# Sequence variants of a 78-residue minibinder against a CopG family transcriptional regulator

The target is a CopG family transcriptional regulator from the TACK group; the sequence shown may be a single domain of it.

Target sequence: MARLTVSIDDDLAERLRRAAEALYGSRRRVSRVVEDALRSYLASLEIEENVRYLAVKGGETLAEAKTLSELAAKLRELGVDTRGVRIVRSGSPKSPARGGYRLKPAAE

Starting binder sequence: QSLLFRELLEFLLRLERYNYWEFREGGKVLIVRREGDRAVISLRKDGGEPMEVRMPAKRQSYRELREYAEFVVYQWNQ

In silico complex, binder last:
């Protein structure tokens, strides 16, 4: 069991307490909400390792890269007029766990 | 550039809370709008269609948000 101390925005702290009440029946159950949120967030970082970014114009993919920095370099090299270009994030997650959050029906 | 980057990144970190932001300078316009769980960063430097950067509004890592901000500021300065 690890213990962490963090400082967070007051609005976020209140939203967290409300979530604890809604999900676990008590505003005191903040640590459960934080743990659930961290599990989900850290899982999403694994998904980000498979993310690609595309530059699209008129339905045509002009360039693709694993990072936005790389994509910018490619657009510069190609001399693309960026007017009308849409940058889209293409995720292809390998979903090891897709639970998000869970409500326990018999949480006693 | 330094101001724009900091202001844009600060707003992107608050996308769950706020859904509109704009920055105007020298005839250029940068607008960030959130529509549900998606956001669009729109950059118009002169006439014609803006450049749009489409991104998720939720569950973005700080690293990825920083990359979006860096990309947009780079394009702003081109």

All structures and outcomes below are computed, not measured: the effect of each sequence change is inferred from how a structure prediction model rates the interface.

## 1. Q60E with F71I

The first variant carries two mutations in the binder. Q60 sits in a loop and only grazes the target's R89. F71, on the binder's second helix, packs against L68, A72 and I87 of the target. Q60E introduces a negative charge near R89, while F71I replaces an aromatic ring with a smaller, branched aliphatic side chain.

Computed binding goes down by a large margin, and the starting design remains the parent. The model no longer places the binder with confidence, so no new contacts can be read. A likely reason is that isoleucine fills less of the nonpolar surface than phenylalanine did, but the two mutations are not separated here.

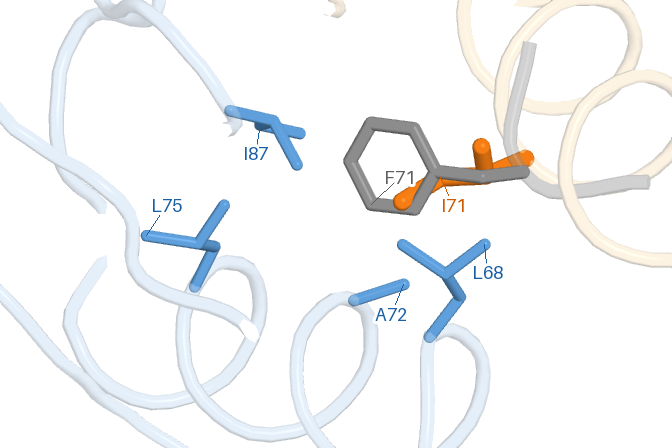
Close-up of F71I, with the old side chain in gray, the new one in orange and target residues L68, A72, L75 and I87 in blue. Dashes in these pictures mark polar contacts in a single prediction; only those that persist from model to model count as bonds in the text.

## 2. Q75F

Q75 lies on the second helix, one turn beyond F71, and makes only slight contact with the target's A72 and T82. The mutation Q75F exchanges a polar amide for a large aromatic ring.

The variant comes out far ahead in the prediction and becomes the new parent. F75 now packs against A72, L75 and T82 of the target, and the binder's F71 gains contact with L71. Two modelled hydrogen bonds disappear: S61 to E48 and E64 to Y53. The gain probably reflects a ring covering nonpolar target surface that glutamine left largely unused, which outweighs the lost polar contacts.

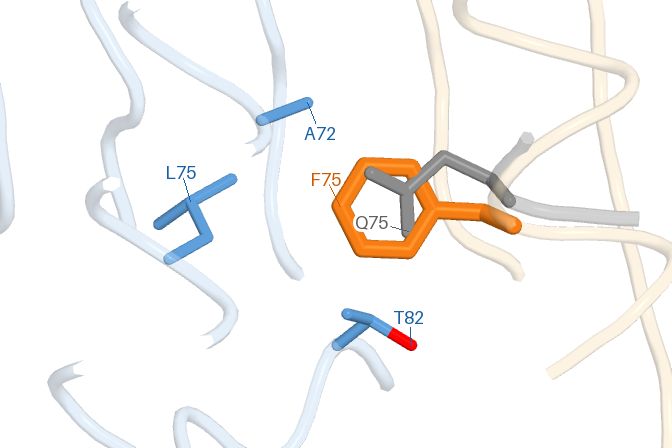
Close-up of Q75F beside target residues A72, L75 and T82.

## 3. G47H with F75L

G47, in a binder loop, lightly touches the target's R83. F75, carried over from the previous variant, packs against A72, L75 and T82. G47H adds a bulky imidazole to the loop; F75L keeps position 75 hydrophobic but removes the ring.

This pair is expected to hurt binding severely, and the parent is retained. The predicted complex loses its definition, leaving no trustworthy contacts for either new residue. Leucine offers less surface than phenylalanine, which may contribute, but histidine at position 47 could equally be responsible.

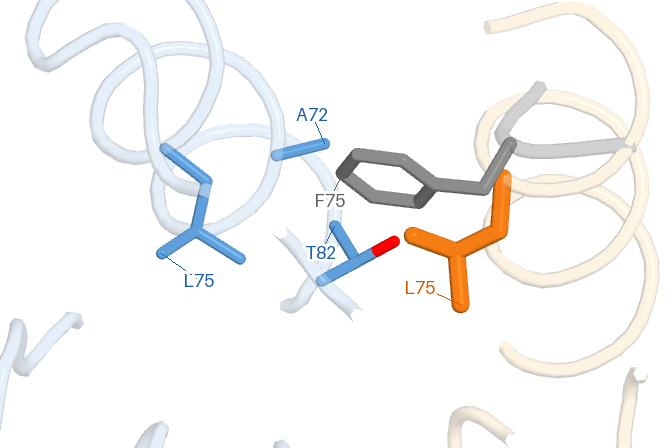
Close-up of F75L, laid onto the earlier design's pose, with target residues A72, L75 and T82.

## 4. L30V with Q60L

L30 is on the binder's second strand and has no steady contact with the target. Q60, in the loop before the second helix, now hydrogen-bonds to the target's R89 in the parent's model. L30V trims one aliphatic side chain to a slightly smaller one, and Q60L swaps a polar side chain for a nonpolar one.

The modelled interaction gets stronger, a plain improvement, and both mutations are carried forward in the new parent. V30 still makes no steady contact, and L60 merely brushes R89, so the hydrogen bond is gone. Elsewhere, the binder's M51 begins to pack against V85. The contacts do not clearly explain the gain, and it cannot be assigned to either mutation.

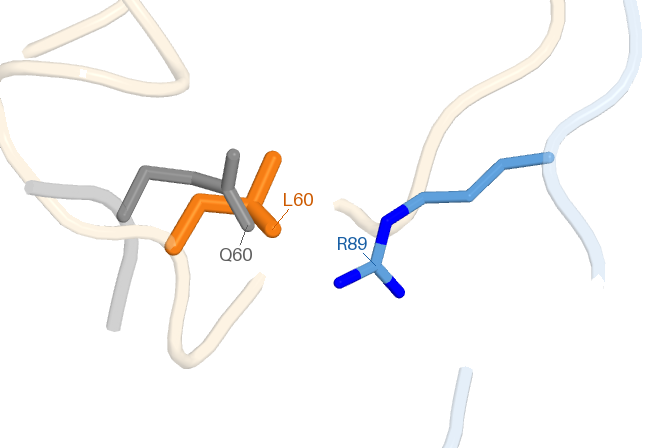
Close-up of Q60L near target residue R89.

## 5. G48E

G48 belongs to a binder loop and lightly touches the target's R83. The mutation G48E gives this position a long, negatively charged side chain close to a positively charged target residue.

Predicted affinity stays essentially level, so the parent is unchanged. E48 does pack against R83 and forms a salt bridge with it. The charges match, yet the contact adds no visible benefit; perhaps the gain is offset by the cost of taking both charged groups out of water.

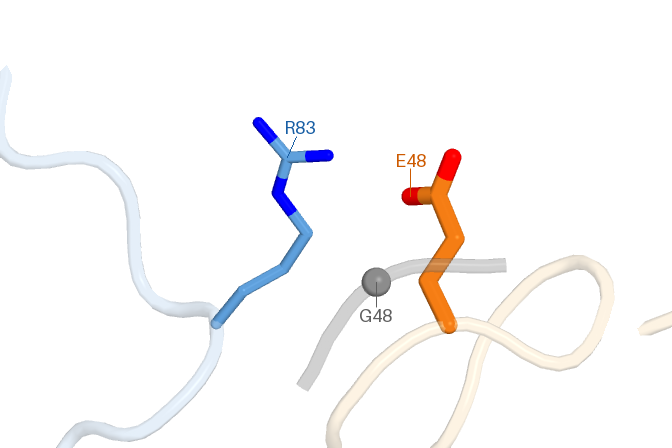
Close-up of G48E facing target residue R83.

## 6. F71Y

In the current parent, F71 packs against four nonpolar target residues: L68, L71, A72 and I87. F71Y keeps the aromatic ring and adds a single hydroxyl group, making it the most conservative kind of change an aromatic position can receive.

The mutation is expected to reduce affinity greatly, and the parent stands. The whole pose shifts. Y71 still packs against L68, A72 and I87, but contact with L71 is lost. The polar hydroxyl is probably poorly suited to such greasy surroundings.

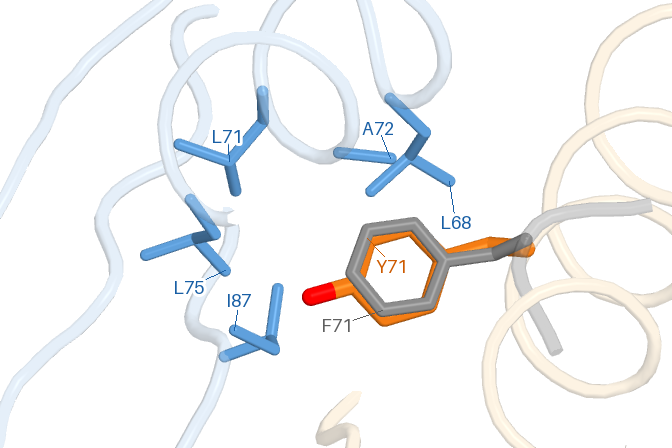
Close-up of F71Y among target residues L68, L71, A72, L75 and I87.

## 7. G48E with R59G

The G48E mutation returns, now joined by R59G. G48 has only a light touch on the target's R83, and R59, a binder loop residue, has no steady target contact. R59G removes a long, positively charged side chain altogether.

The pair leaves computed binding about where it was, and neither mutation is kept. E48 again packs against R83 and forms the salt bridge, while G59 contacts nothing on the target. Losing a side chain that had no partner would not be expected to cost much.

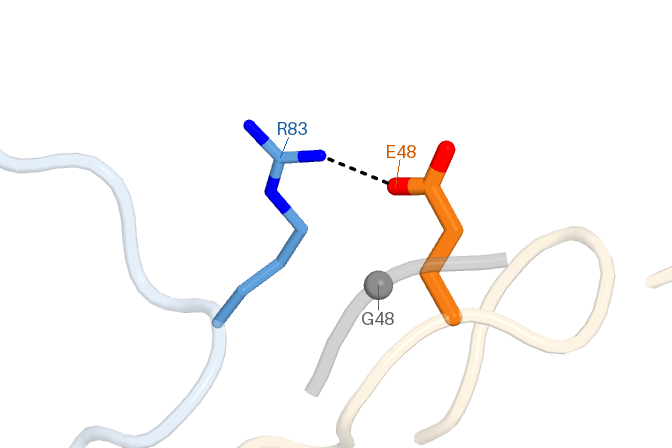
Close-up of G48E facing target residue R83 in the variant that also carries R59G.

## 8. R59G

Here R59G is tested alone. The parent's R59 has no steady contact with the target, so the mutation removes charge and bulk from a loop position outside the modelled interface.

No meaningful change is predicted, and the parent keeps R59. G59 makes no steady contact either. The result agrees with the preceding pair: this arginine appears to contribute little to the interface.

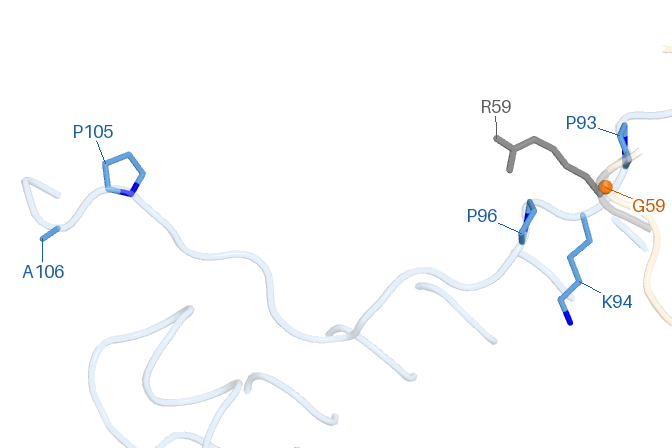
Close-up of R59G, with target residues P93, K94, P96, P105 and A106 drawn.

## 9. L60E with F71S

L60 barely reaches the target's R89, while F71 packs against L68, L71, A72 and I87. L60E places a negative charge near that arginine. F71S replaces the large ring with a small, polar side chain.

The variant falls far behind in the prediction, and the parent is kept. The model finds no binding arrangement it can support, so the fate of E60 and S71 is unknown. Serine is too small and too polar to replace the phenylalanine's nonpolar contacts, a plausible cause, though L60E is not tested separately.

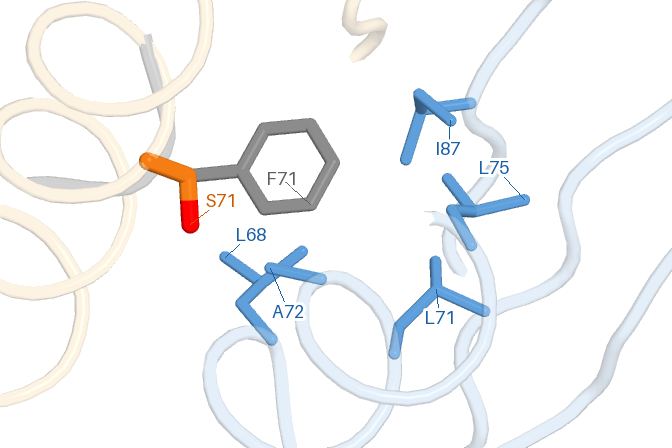
Close-up of F71S, laid onto the earlier design's pose, with target residues L68, L71, A72, L75 and I87.

## 10. R54I

R54 sits on the binder's fourth strand. Its side chain packs against V88 but lies close to the like-charged R86 of the target, and its backbone hydrogen-bonds with I87. R54I removes the positive charge and substitutes a branched aliphatic group.

Expected affinity is practically unaltered, and the parent remains. I54 packs against both R86 and V88, and the backbone hydrogen bond with I87 persists. Relief from the like-charge proximity seems to be worth little here, possibly because the backbone pairing is the same in both models.

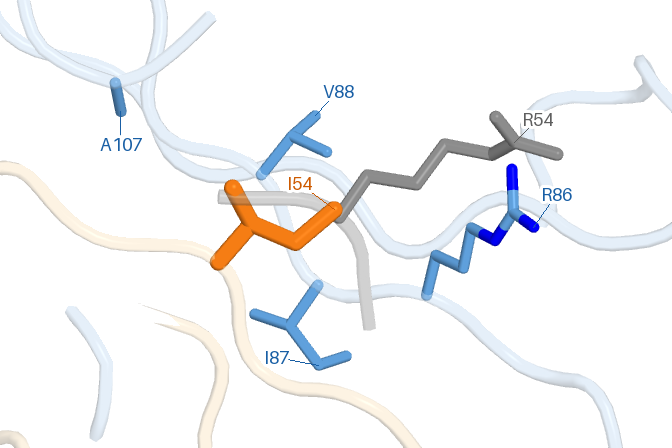
Close-up of R54I beside target residues R86, I87, V88 and A107.

## 11. E49H with E52W

E49, in a binder loop, packs against the target's G84. E52, on the fourth strand, hydrogen-bonds through its backbone with V85 and I87. E49H replaces an acid with an imidazole, and E52W installs the largest of the natural side chains.

The modelled interaction holds steady, and neither mutation is adopted. H49 only skims R83 and G84, whereas W52 packs against G84 and R86 and retains both backbone hydrogen bonds. The added tryptophan contact may be balanced by the weaker one at position 49, but the pair cannot settle this.

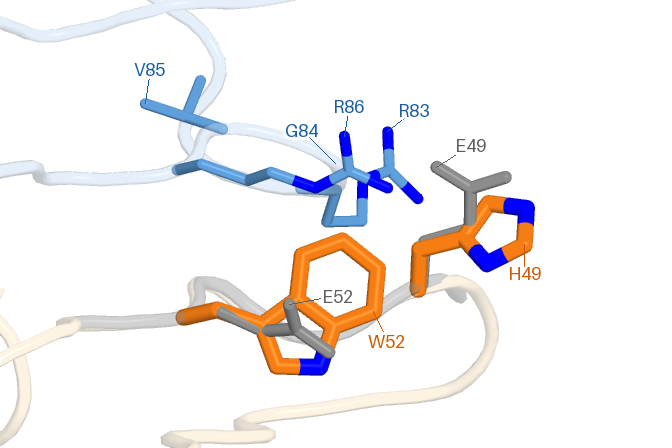
Close-up of E52W and E49H near target residues R83, G84, V85 and R86.

## 12. Q1E with R54I

R54I reappears with Q1E. Q1, at the start of the binder chain, has no steady target contact; R54 packs against V88, sits near the like-charged R86 and pairs through its backbone with I87. Q1E adds a negative charge at the chain's end.

Computed binding neither rises nor falls appreciably, and the parent carries on. E1 remains without a steady contact. I54 again packs against R86 and V88 and keeps the backbone hydrogen bond, matching its behavior when tested alone.

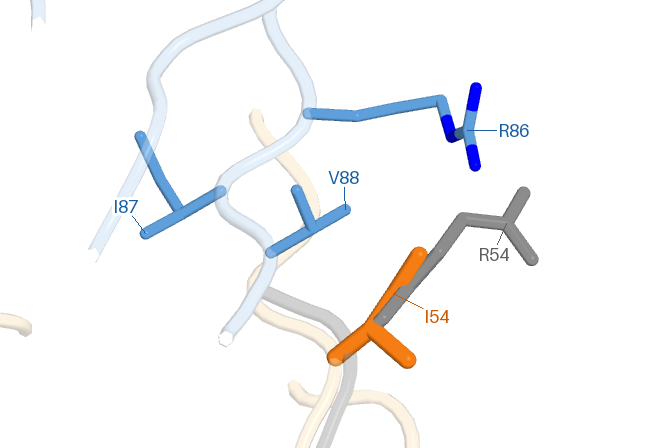
Close-up of R54I beside target residues R86, I87 and V88 in the variant that also carries Q1E.

## 13. R59I with S61D

R59 has no steady target contact, and S61, two residues along the same loop, just touches the target's E48. R59I converts a charged side chain to a nonpolar one. S61D places a negative charge close to the negatively charged E48.

The prediction again shows no clear difference, so both parent residues stay. The pose itself moves: I59 grazes R89, and D61 loses steady contact, consistent with repulsion from E48. The binder's E64 gains a hydrogen bond to Y53, and E67 now packs against L68 and hydrogen-bonds to its backbone. These gains bring no net predicted benefit.

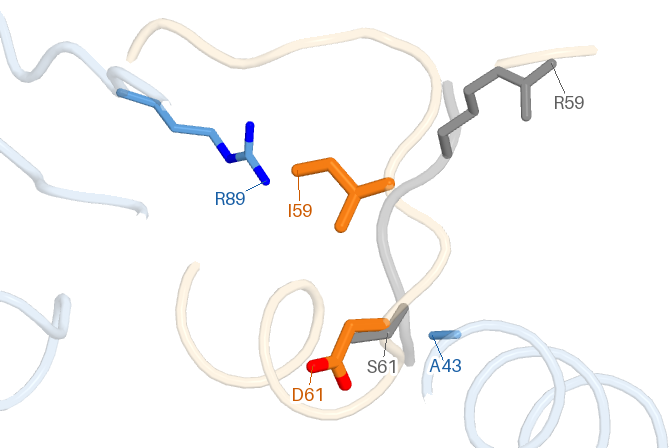
Close-up of R59I and S61D, with the old binder laid onto the new pose and target residues A43 and R89 drawn.

## 14. D37P with F71Q

D37 is a binder loop residue without steady target contact. F71 packs against L68, L71, A72 and I87. D37P introduces a rigid proline, and F71Q substitutes a polar amide for the aromatic ring.

Predicted binding drops sharply, and the parent is retained. No reliable complex emerges from the model. An amide is a poor match for a nonpolar patch, which probably matters, but an effect of the proline on the loop cannot be excluded.

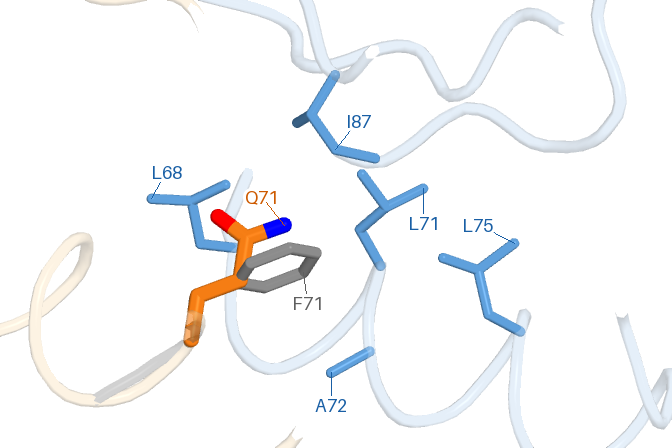
Close-up of F71Q, laid onto the earlier design's pose, with target residues L68, L71, A72, L75 and I87.

## 15. D46Y with G48D

D46 and G48 share a binder loop, and each touches the target's R83 only lightly. D46Y trades an acid for a large aromatic side chain, while G48D adds an acid two residues later, in effect moving the negative charge along the loop.

This variant is expected to bind about as well as the parent, which is kept. Y46 loses steady contact with the target, and D48 packs against R83 and forms a salt bridge. As with glutamate at position 48, pairing with this arginine yields no apparent advantage.

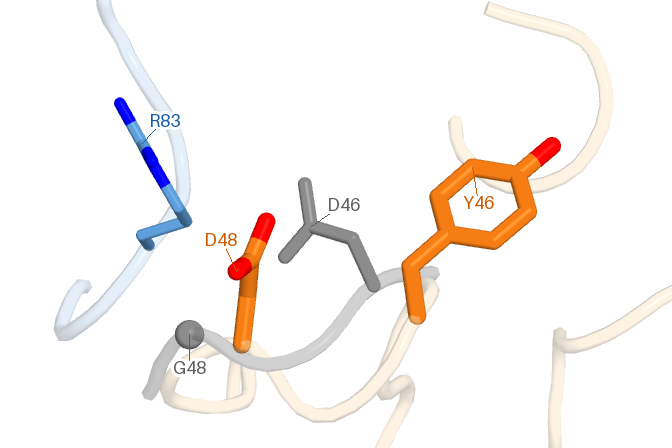
Close-up of G48D and D46Y near target residue R83.

## 16. E49I

E49 packs against the target's G84 from a binder loop. E49I replaces its charged side chain with a nonpolar, branched one.

The change is neutral in the prediction, and E49 stays in the parent. I49 packs against G84 just as the glutamate does. Glycine has no side chain to favor either a charged or a greasy partner, which may be why the swap matters so little.

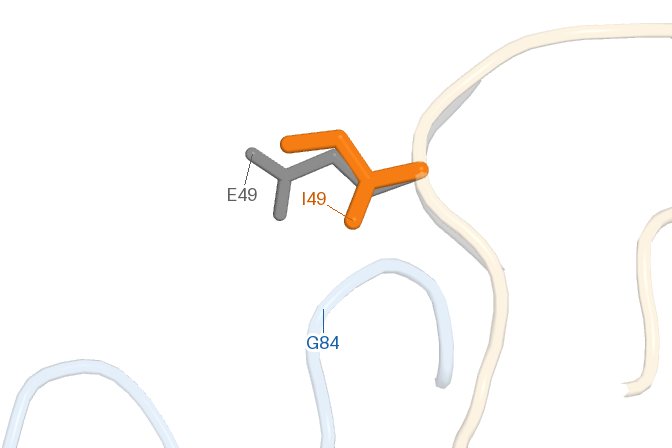
Close-up of E49I, with the old binder laid onto the new pose and target residue G84 drawn.

## 17. F71D

F71 packs against L68, L71, A72 and I87 of the target. F71D, made alone, puts a small, negatively charged side chain in place of the ring.

Computed affinity falls steeply, and the parent is unchanged. The model gives no dependable placement for the complex. Setting a charge against nonpolar residues is costly, and that is the likeliest reason.

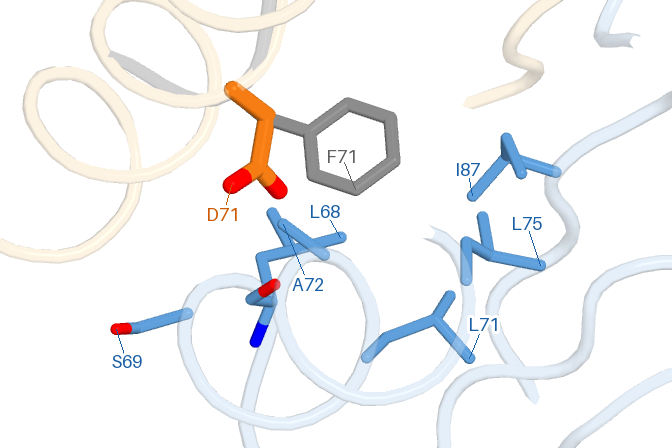
Close-up of F71D, laid onto the earlier design's pose, with target residues L68, S69, L71, A72, L75 and I87.

## Final design

The best design is the parent that emerged from variant 4, carrying Q75F, L30V and Q60L. It comes out far ahead of the starting design in the prediction, with a confidently modelled interface.

Final binder sequence: QSLLFRELLEFLLRLERYNYWEFREGGKVVIVRREGDRAVISLRKDGGEPMEVRMPAKRLSYRELREYAEFVVYFWNQ

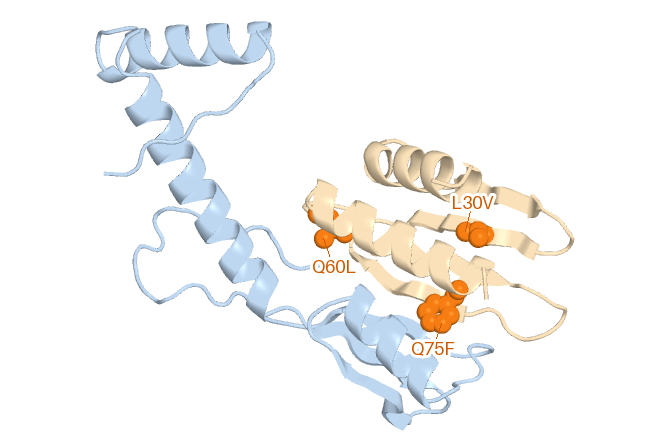
The whole final complex, with the target in pale blue, the binder in pale orange and the side chains that differ from the start as orange spheres.

## What this target wants from a binder

The predictions favor a nonpolar, aromatic face on the binder's second helix, set against the target's L68, L71, A72, L75 and I87. Position 71 is the most demanding: phenylalanine is preferred, and every replacement tried is predicted to be much worse. Tyrosine and aspartate fail alone; isoleucine, serine and glutamine fail alongside other mutations. Polar or charged groups are best avoided there.

Position 75 also favors phenylalanine, which is far better than glutamine near A72, L75 and T82. Leucine looks poor, but it was tested only together with G47H.

The binder's fourth strand pairs with the target through backbone hydrogen bonds at V85 and I87. These survive changes to the side chains at 52 and 54, so those positions appear tolerant. Position 49 accepts isoleucine beside G84, and probably histidine.

Charge matching at R83 is easily modelled but not rewarded: acids at position 48 form the salt bridge without improving the prediction. Position 59 appears free to vary. Leucine at 60 and valine at 30 accompany a plain gain, though their separate contributions remain unknown.